The target is peptidoglycan endopeptidase.

Target sequence: MAFDLQRVERFVGIPYDEQEFDCADFVAHVQRQLFEREVSLPHSRPRGTEGQAAMGELSKAYATPREGAPEDGDLVLMFELGQKRPSHAGVYFRLAHEDWVLHSNEKNGCSVLHRVRELGDWGLRVEGYYAWA

Starting minibinder sequence: QSEALRRDRRVLRAFEGEGGRRYRRELREARREARKQYNEAIREFFEWLRERNGEDPEDEEYTEEELEKLDEYTAPVINAIKARFNELIEELLQ

Modelled complex:
């Protein structure tokens, strides 16, 4: 079922917390609420910069590289400025003829919906899109 | 369980009311201004980095000094952005 902006925007503004509700927790929350997909993250996984550095490895347990164009709900892995490994995660949506990422990080304080083409304004760059297992 | 999870449920409930639509509009407007401010800080950092290294800054792995400089340029803007968003969330939840 296709999503529209109003439905996705309901997930904007949810607070970020490095220890208790980081970008990966937010992604798992969206999967459960919008896609009825259970994404159970390790309880004791590292947080903060260590957790961000491990984001690519963490994702391998849940998703594989997307073949072809990304689809609604796909995992989006991103580089933060100055990093050579993916350190940030979000959820892909195609809305109003554009590509969007729904994601949460410390600098925004809460979850946000950004156009993919504008991620650079926030120091982010897409590494790739992944299909959930 | 956590403070963030409890606030998440409160935020979701608040979105159902008339205030949710206004909150999302105000949040969207605040984010447009935040983008401009953050992008300007990043542009100034890129100018500093380019003068230092002479290369395209977006594809580099930064040294500790360069990461510290990035923080110097962006932290005041990030802190202002976070303060504004927290204000909007608190207004929604009241």
């Amino acid at each position: 079922m296709a999503f529209d902006l109003q439905r996705v925007e309901r997930f904007v503004g949810i607070p970020y917390d490095e220890q208790e509700f980081d970008c990966a927790d937010f992604v798992a929350h969206v999967q459960r609420q919008l896609f009825e997909r259970e994404v159970s993250l390790p309880h004791s996984r590292p947080r903060g910069t260590e957790g961000q550095a491990a984001m690519g490895e963490l994702s391998k347990a849940y998703a594989t590289p997307r073949e072809g164009a990304p689809e609604d709900g796909d995992l989006v892995l991103m580089f933060e400025l100055g990093q050579k490994r993916p350190s940030h995660a979000g959820v892909y949506f195609r809305l109003a003829h554009e590509d969007w990422v729904l994601h949460s990080n410390e600098k925004n304080g809460c979850s946000v919906l950004h156009r993919v083409r504008e991620l650079g304004d926030w120091g982010l760059r897409v590494e790739g899109y992944y299909a959930w297992a | 369980q956590s403070e963030a999870l409890r606030r998440d449920r409160r935020v979701l409930r608040a979105f159902e009311g008339e205030g949710g639509r206004r909150y999302r509009r105000e949040l969207r407007e605040a984010r447009r201004e935040a983008r401009k401010q953050y992008n300007e800080a990043i542009r100034e950092f890129f100018e500093w980095l380019r003068e230092r290294n002479g290369e395209d800054p977006e594809d580099e792995e930064y040294t500790e000094e360069e990461l510290e400089k990035l923080d110097e340029y962006t932290a005041p803007v990030i802190n202002a952005i976070k303060a504004r968003f927290n204000e909007l969330i608190e207004e929604l939840l009241q």

Every structure and binding outcome described here is a computed prediction, not a measurement.

The first round changes binder Ser2 to Asp and Arg21 to Leu. Ser2, in the opening loop, only grazes target Glu20, and Arg21, in helix 2, has no consistent partner on the target. With both changes, the modelled complex appears less stable than that of the starting design, which remains the reference. Neither new residue holds a target contact. Asp2 may be repelled by target Glu20, but the effects of the two changes cannot be separated.

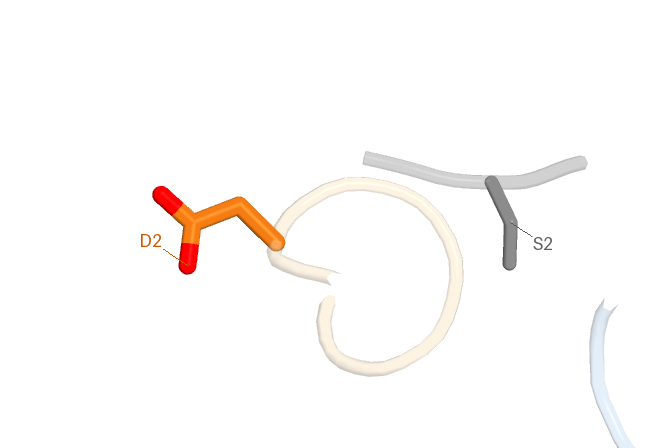
Ser2 to Asp, with the old binder overlaid on the new pose, the old side chain gray and the new one orange; target residues, blue elsewhere, are too distant to appear. These views use one predicted model apiece and draw its polar contacts as dashes; the text counts only contacts that most of the models share.

Round two changes Lys82 to Tyr in helix 3, where the lysine forms a salt bridge with target Glu106. Compared with the reference, the variant ranks lower for predicted binding and is set aside. It cannot be placed reliably on the target, so its contacts are unknown. A bulky aromatic ring may fit poorly beside this polar target loop.

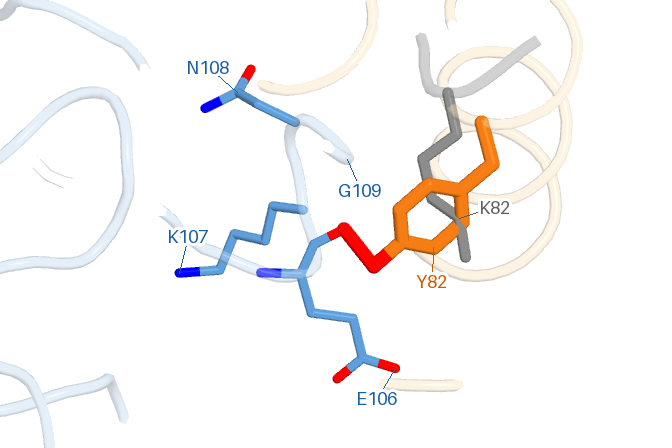
Lys82 to Tyr, beside target Glu106, Lys107, Asn108 and Gly109.

Round three changes Tyr62 to Phe in the loop between helices 2 and 3. The tyrosine rests against target Leu81 and Gly82 and shares a backbone hydrogen bond with the latter. My reading of the prediction is that this change weakens binding. Phe62 keeps all those contacts, and binder Glu60 even gains a backbone hydrogen bond to target Gly82 and a salt bridge with target Arg125. The contacts do not explain the cost of removing the hydroxyl.

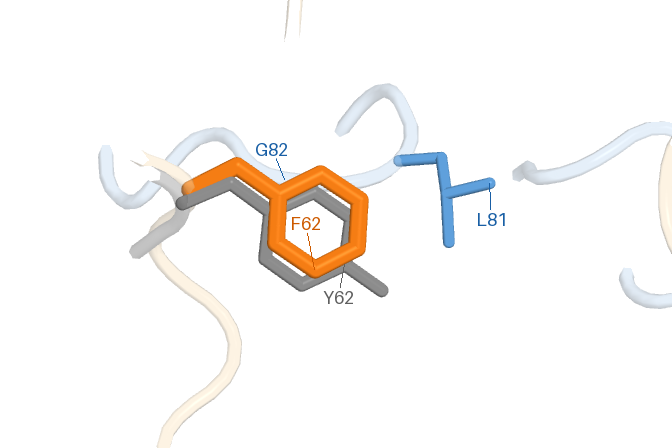
Tyr62 to Phe, with target Leu81 and Gly82.

Round four changes Gln1 to His at the binder's tip, which has no lasting contact with the target. Once histidine is introduced, the design is predicted to bind more weakly. His1 just brushes target His43, too little to suggest a cause, and the starting design is still the reference.

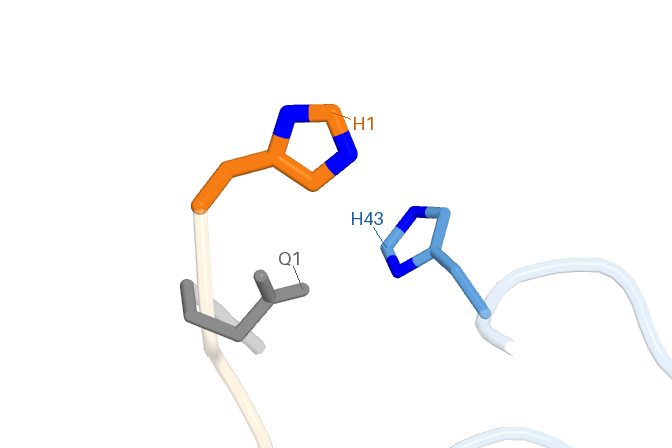
Gln1 to His near target His43, with the old binder overlaid on the new pose.

Round five changes Phe85 to Arg in helix 3, where the ring lies against target Asn108 and Cys110. I'd call this a winner for predicted binding, and it becomes the reference. Arg85 lies along target Pro15 and Gly109 and hydrogen-bonds to the backbone of target Tyr16 and Gly109. The likely advantage is that a long side chain tipped with donors can reach carbonyls on two target loops, bonds that phenylalanine cannot make.

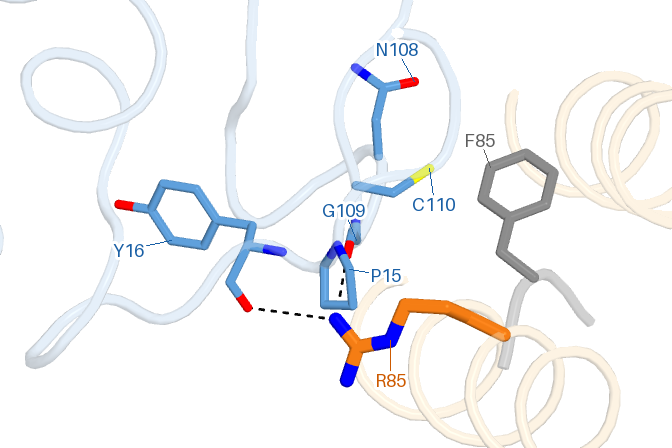
Phe85 to Arg, among target Pro15, Tyr16, Asn108, Gly109 and Cys110.

Round six changes Asp8 to Tyr in helix 1. In the reference, the aspartate only skims target Pro15 and Phe21. With tyrosine there, the predicted complex appears less stable than the reference. Tyr8 sits against target Ile14 and Phe21 and hydrogen-bonds to target His29, while binder Arg31 gains a hydrogen bond to target Asn108. These additions leave the result unexplained, though the large ring may be awkward to accommodate.

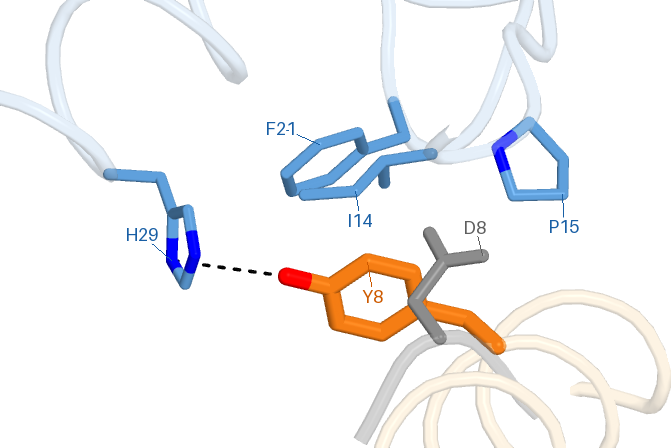
Asp8 to Tyr, with target Ile14, Pro15, Phe21 and His29.

Round seven changes Glu60 to Arg, reversing the charge of a loop residue that lightly touches target Gly82 and Gln83. Set against the reference, the variant ranks about equally for predicted binding and is not kept. Arg60 stays peripheral, which probably explains why either charge is tolerated. Elsewhere, binder Asp59 pairs with target Arg125 and binder Asn39 meets target Asp121, while binder Ile89 leaves target Pro15.

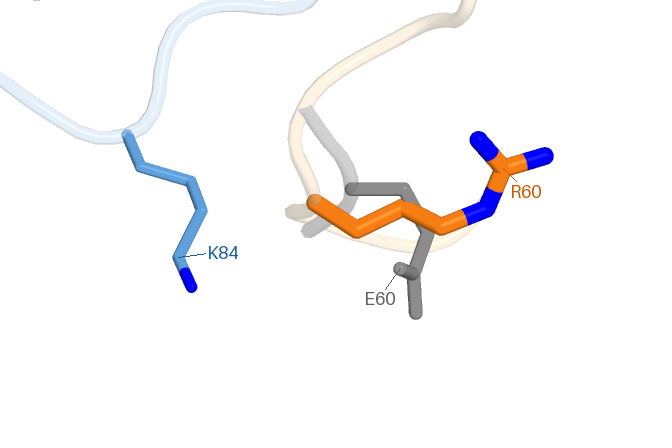
Glu60 to Arg, near target Lys84.

Round eight changes Arg24 to Met and Arg85 to Glu. Arg24, in helix 2, leans on target Val12, and Arg85 bonds to the backbone of target Tyr16 and Gly109. From the prediction, I expect the pair to weaken binding greatly. No dependable bound arrangement emerges. Glutamate cannot donate hydrogen bonds to backbone carbonyls, which makes it a plausible cause, but losing Arg24 may matter too.

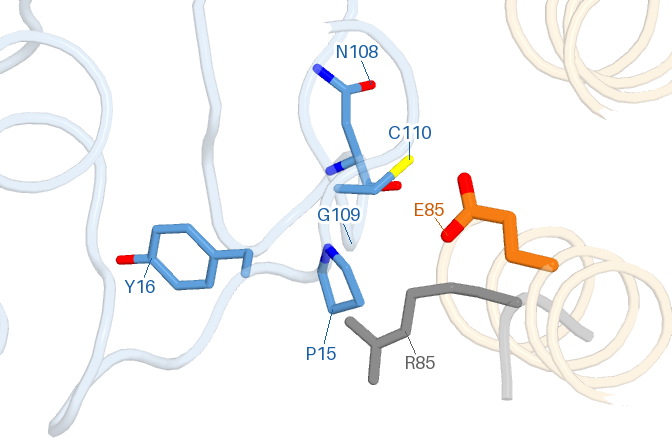
Arg85 to Glu, with target Pro15, Tyr16, Asn108, Gly109 and Cys110.

Round nine changes Phe15 to Tyr and Glu16 to Gln in helix 1. Phe15 covers target Gly13 and Ile14, and Glu16 forms a salt bridge with target Arg10. Once both are introduced, the design becomes a far weaker binder in the prediction. Its position on the target is too uncertain to read contacts from. Burying a hydroxyl, losing the charge pair, or both could be responsible.

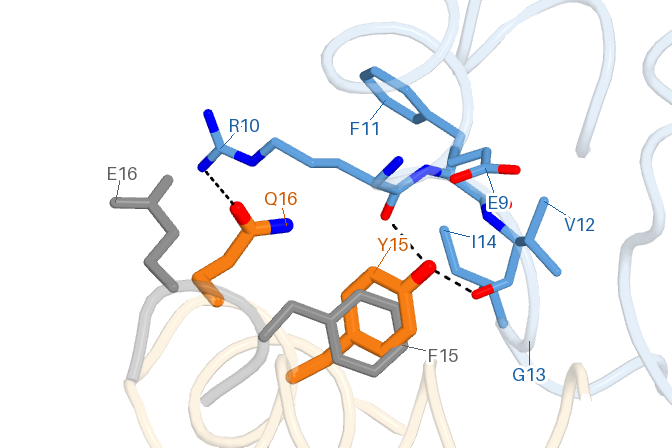
Phe15 to Tyr and Glu16 to Gln, along target Glu9 through Ile14.

Round ten changes Arg31 to Lys in helix 2, where the arginine rests on target Val112. I'd call this a heavy loser for predicted binding. Lys31 still touches that valine and adds a hydrogen bond to target Asn108. Other contacts along the helix shift: binder Arg28 pairs with target Glu9, for instance, while binder Leu27 and Tyr38 lose target Cys110 and Lys107, respectively. With the charge unchanged, the cause may lie in side-chain shape and how the helix seats.

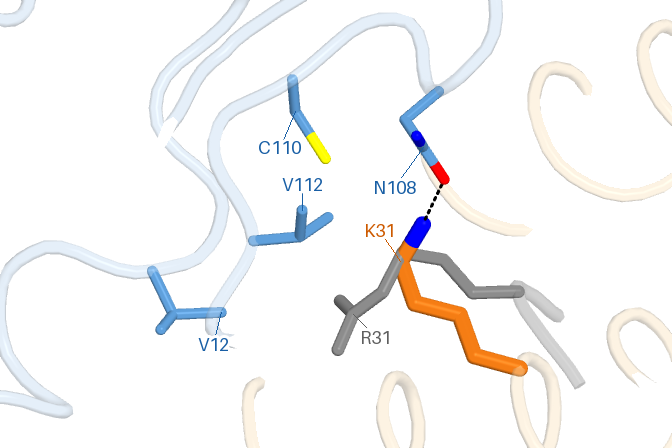
Arg31 to Lys, among target Val12, Asn108, Cys110 and Val112.

Round eleven changes Ala34 to Arg in helix 2, where the alanine just reaches target Trp122. Carrying the arginine, the modelled complex appears less stable than the reference. Arg34 finds no regular partner, and binder Leu27 and Tyr38 again lose target Cys110 and Lys107, despite new contacts elsewhere with target Glu9 and Asp121. The longer side chain may nudge the helix without contributing anything itself.

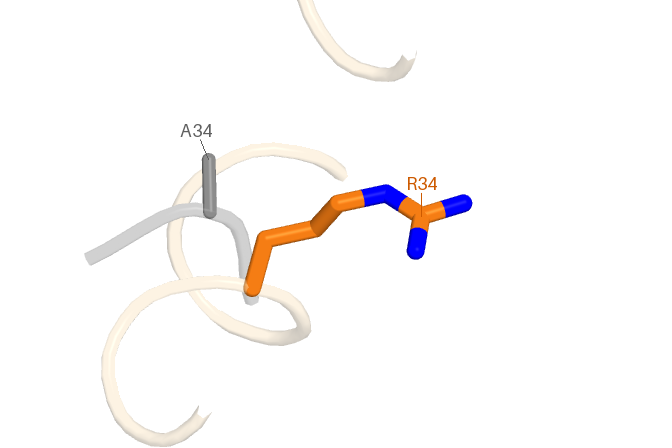
Ala34 to Arg, with the old binder overlaid on the new pose and no target residue near enough to show.

Round twelve changes Arg31 to Met and Asn39 to Arg, both in helix 2. Arg31 contacts target Val112, while Asn39 hardly reaches target Asp121. Benchmarked against the reference, the variant ranks higher for predicted binding, so both changes join Arg85 in a new reference. Met31 fits against target Asn108 and Val112, and Arg39 forms a salt bridge with target Asp121. Binder Ile42 and Ile81 also close on target Trp122, although binder Ile89 leaves target Pro15. Methionine plausibly suits the nonpolar valine and arginine the acid, but neither is tested alone.

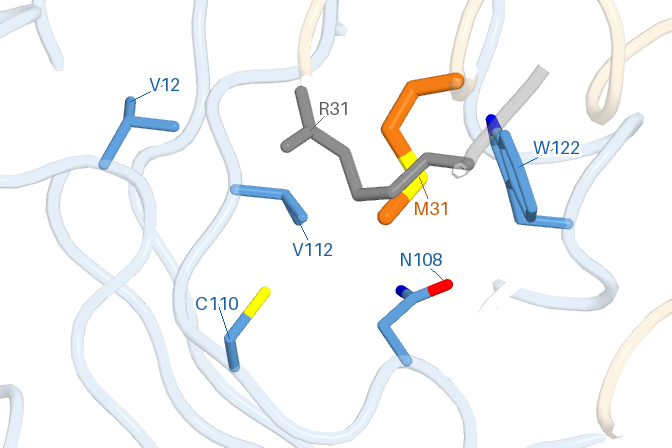
Arg31 to Met, with target Val12, Asn108, Cys110, Val112 and Trp122.

Round thirteen changes Val11 to Tyr in helix 1, where the valine sits on target Pro15. My guess from the prediction is that binding is essentially unchanged, and valine stays. Tyr11 meets the same proline, while binder Lys82 loses its salt bridge with target Glu106. The larger ring apparently adds little to what valine supplies.

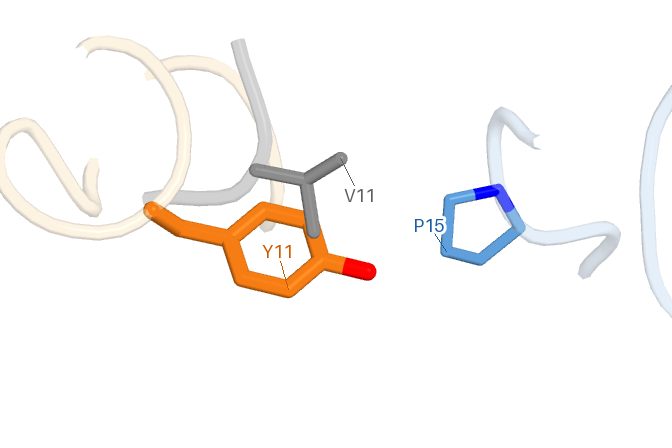
Val11 to Tyr, beside target Pro15.

Round fourteen changes Ile42 to Val and Tyr62 to Gln. Ile42, in helix 2, touches target Leu81 and Trp122, and Tyr62 lies over target Leu81 and Gly82. With these in place, the binder is predicted to hold far more weakly, and no trustworthy placement is found. Both changes remove nonpolar surface around target Leu81, a likely reason, though their shares are unknown.

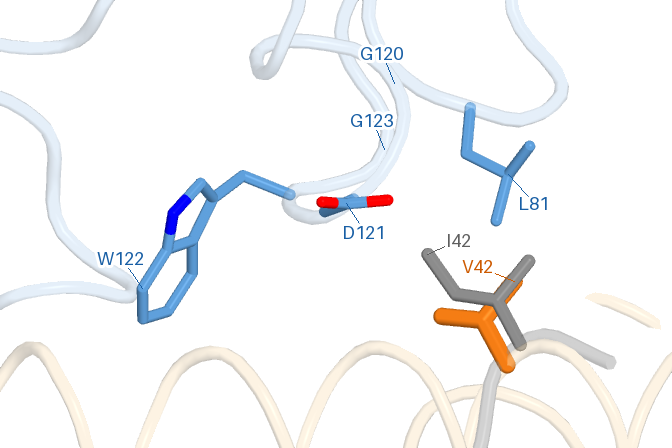
Ile42 to Val, with target Leu81 and Gly120 through Gly123.

Round fifteen changes Glu61 to Asp, shortening a loop residue that lies against target Lys84. I'd call it neutral for predicted binding, and the reference stands. Asp61 keeps the contact and adds a hydrogen bond to that lysine's backbone, while binder Lys82 sits less closely against target Glu106. Either acid seems adequate next to the positive charge.

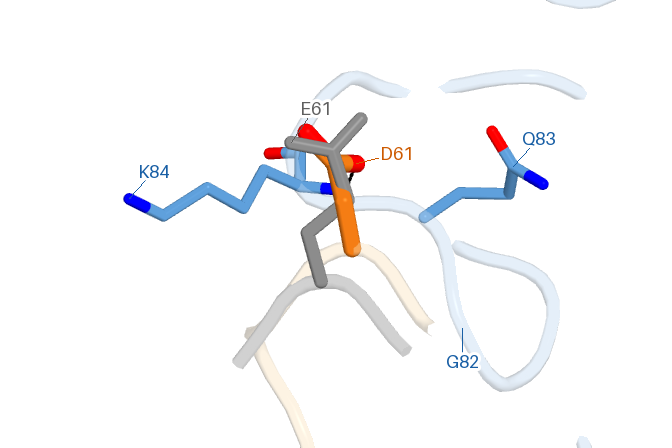
Glu61 to Asp, alongside target Gly82, Gln83 and Lys84.

Round sixteen changes Lys82 to Thr, replacing the helix 3 residue that pairs with target Glu106. With threonine, the computed complex appears about as stable as the reference, which keeps its lysine. Thr82 has no persistent target contact, binder Met31 loses target Val112, and binder Arg85 loses its hydrogen bond to target Gly109. The salt bridge looks dispensable here, so the earlier tyrosine result may reflect bulk, although that round had a different reference.

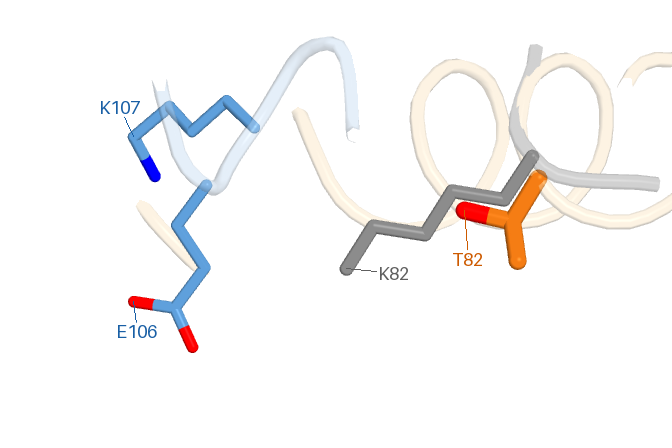
Lys82 to Thr, near target Glu106 and Lys107.

Round seventeen changes Asp8 to Leu in helix 1, where the aspartate makes only glancing contact with target Ile14, Pro15 and Phe21. Once leucine is introduced, the design is predicted to bind more tightly and becomes the reference. Leu8 settles against target Phe21, and binder Arg85 gains a hydrogen bond to the backbone of target Asn108, though binder Met31 leaves target Val112. This hydrophobic patch seems to prefer a medium aliphatic side chain to either a charge or the larger tyrosine.

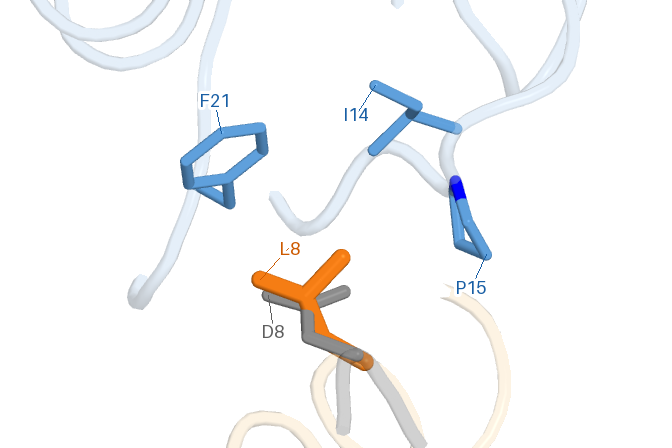
Asp8 to Leu, with target Ile14, Pro15 and Phe21.

Round eighteen changes Leu8 to Val and Arg24 to Glu. Leu8 touches target Phe21, and Arg24 now lies along target Arg10. Next to the reference, the variant ranks far lower for predicted binding. Val8 contacts target Pro15 and Phe21, Glu24 contacts target Glu9 and Arg10, and binder Arg85 loses its bond to target Asn108, despite some added packing elsewhere. Repulsion from target Glu9 or valine's poorer fit in a helix could each contribute.

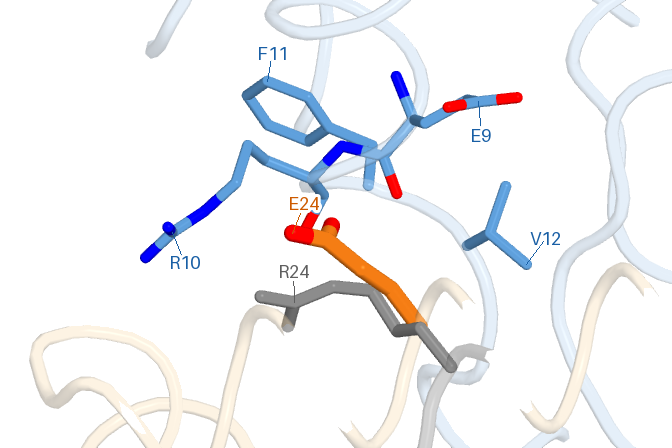
Arg24 to Glu, beside target Glu9, Arg10, Phe11 and Val12.

Round nineteen changes Arg35 to Val and Phe46 to Asp in helix 2. Arg35 forms salt bridges with target Glu118 and Asp121 and rests on target Trp122, while Phe46 touches target Leu81. Going by the prediction, I expect these changes to weaken binding, and neither is kept. Val35 still meets target Asp121 and Trp122 but cannot pair with the acids, Asp46 makes no lasting contact, and binder Ile42 loses target Trp122. Lost charge pairing and lost nonpolar cover are both plausible causes.

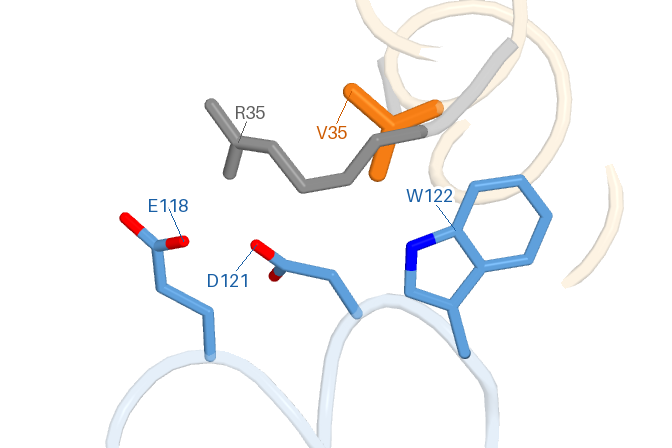
Arg35 to Val, with target Glu118, Asp121 and Trp122.

The best design overall is the reference from round seventeen. It carries Asp8 to Leu, Arg31 to Met, Asn39 to Arg and Phe85 to Arg, ranks far above the start for predicted binding, and has a confidently modelled interface.

Its sequence: QSEALRRLRRVLRAFEGEGGRRYRRELREAMREARKQYREAIREFFEWLRERNGEDPEDEEYTEEELEKLDEYTAPVINAIKARRNELIEELLQ

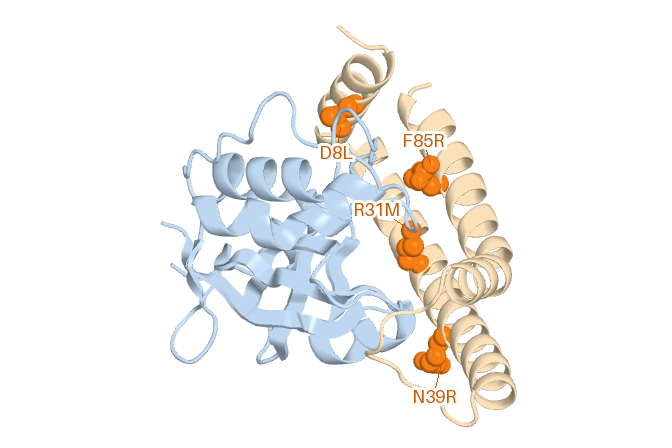
The whole final complex, with the target pale blue, the binder pale orange and the side chains that differ from the start as orange spheres.

Against this target, the predictions most clearly favor two binder residues, each tested alone: leucine at position 8, against target Phe21, and arginine at 85, donating hydrogen bonds to the target backbone around Asn108 and Gly109. Along helix 2 they favor arginines at 35 and 39, facing the acidic patch of target Glu118 and Asp121, with methionine at 31, though this support comes from paired changes. They also favor keeping nonpolar and aromatic cover, with binder Ile42, Phe46 and Tyr62 around target Leu81 and binder Phe15 over target Gly13 and Ile14. Of those four, only Tyr62 is changed on its own.

The predictions argue against tyrosine at binder positions 8 and 82, lysine at 31, arginine at 34 and phenylalanine at 62, so even conservative changes need care. Acids at 24, 46 and 85, and the loss of binder Glu16, occur only in lower-ranked pairs and are suspect on that weaker evidence. Binder positions 11, 60 and 61 tolerate the changes tried without improving, as does 82 with threonine.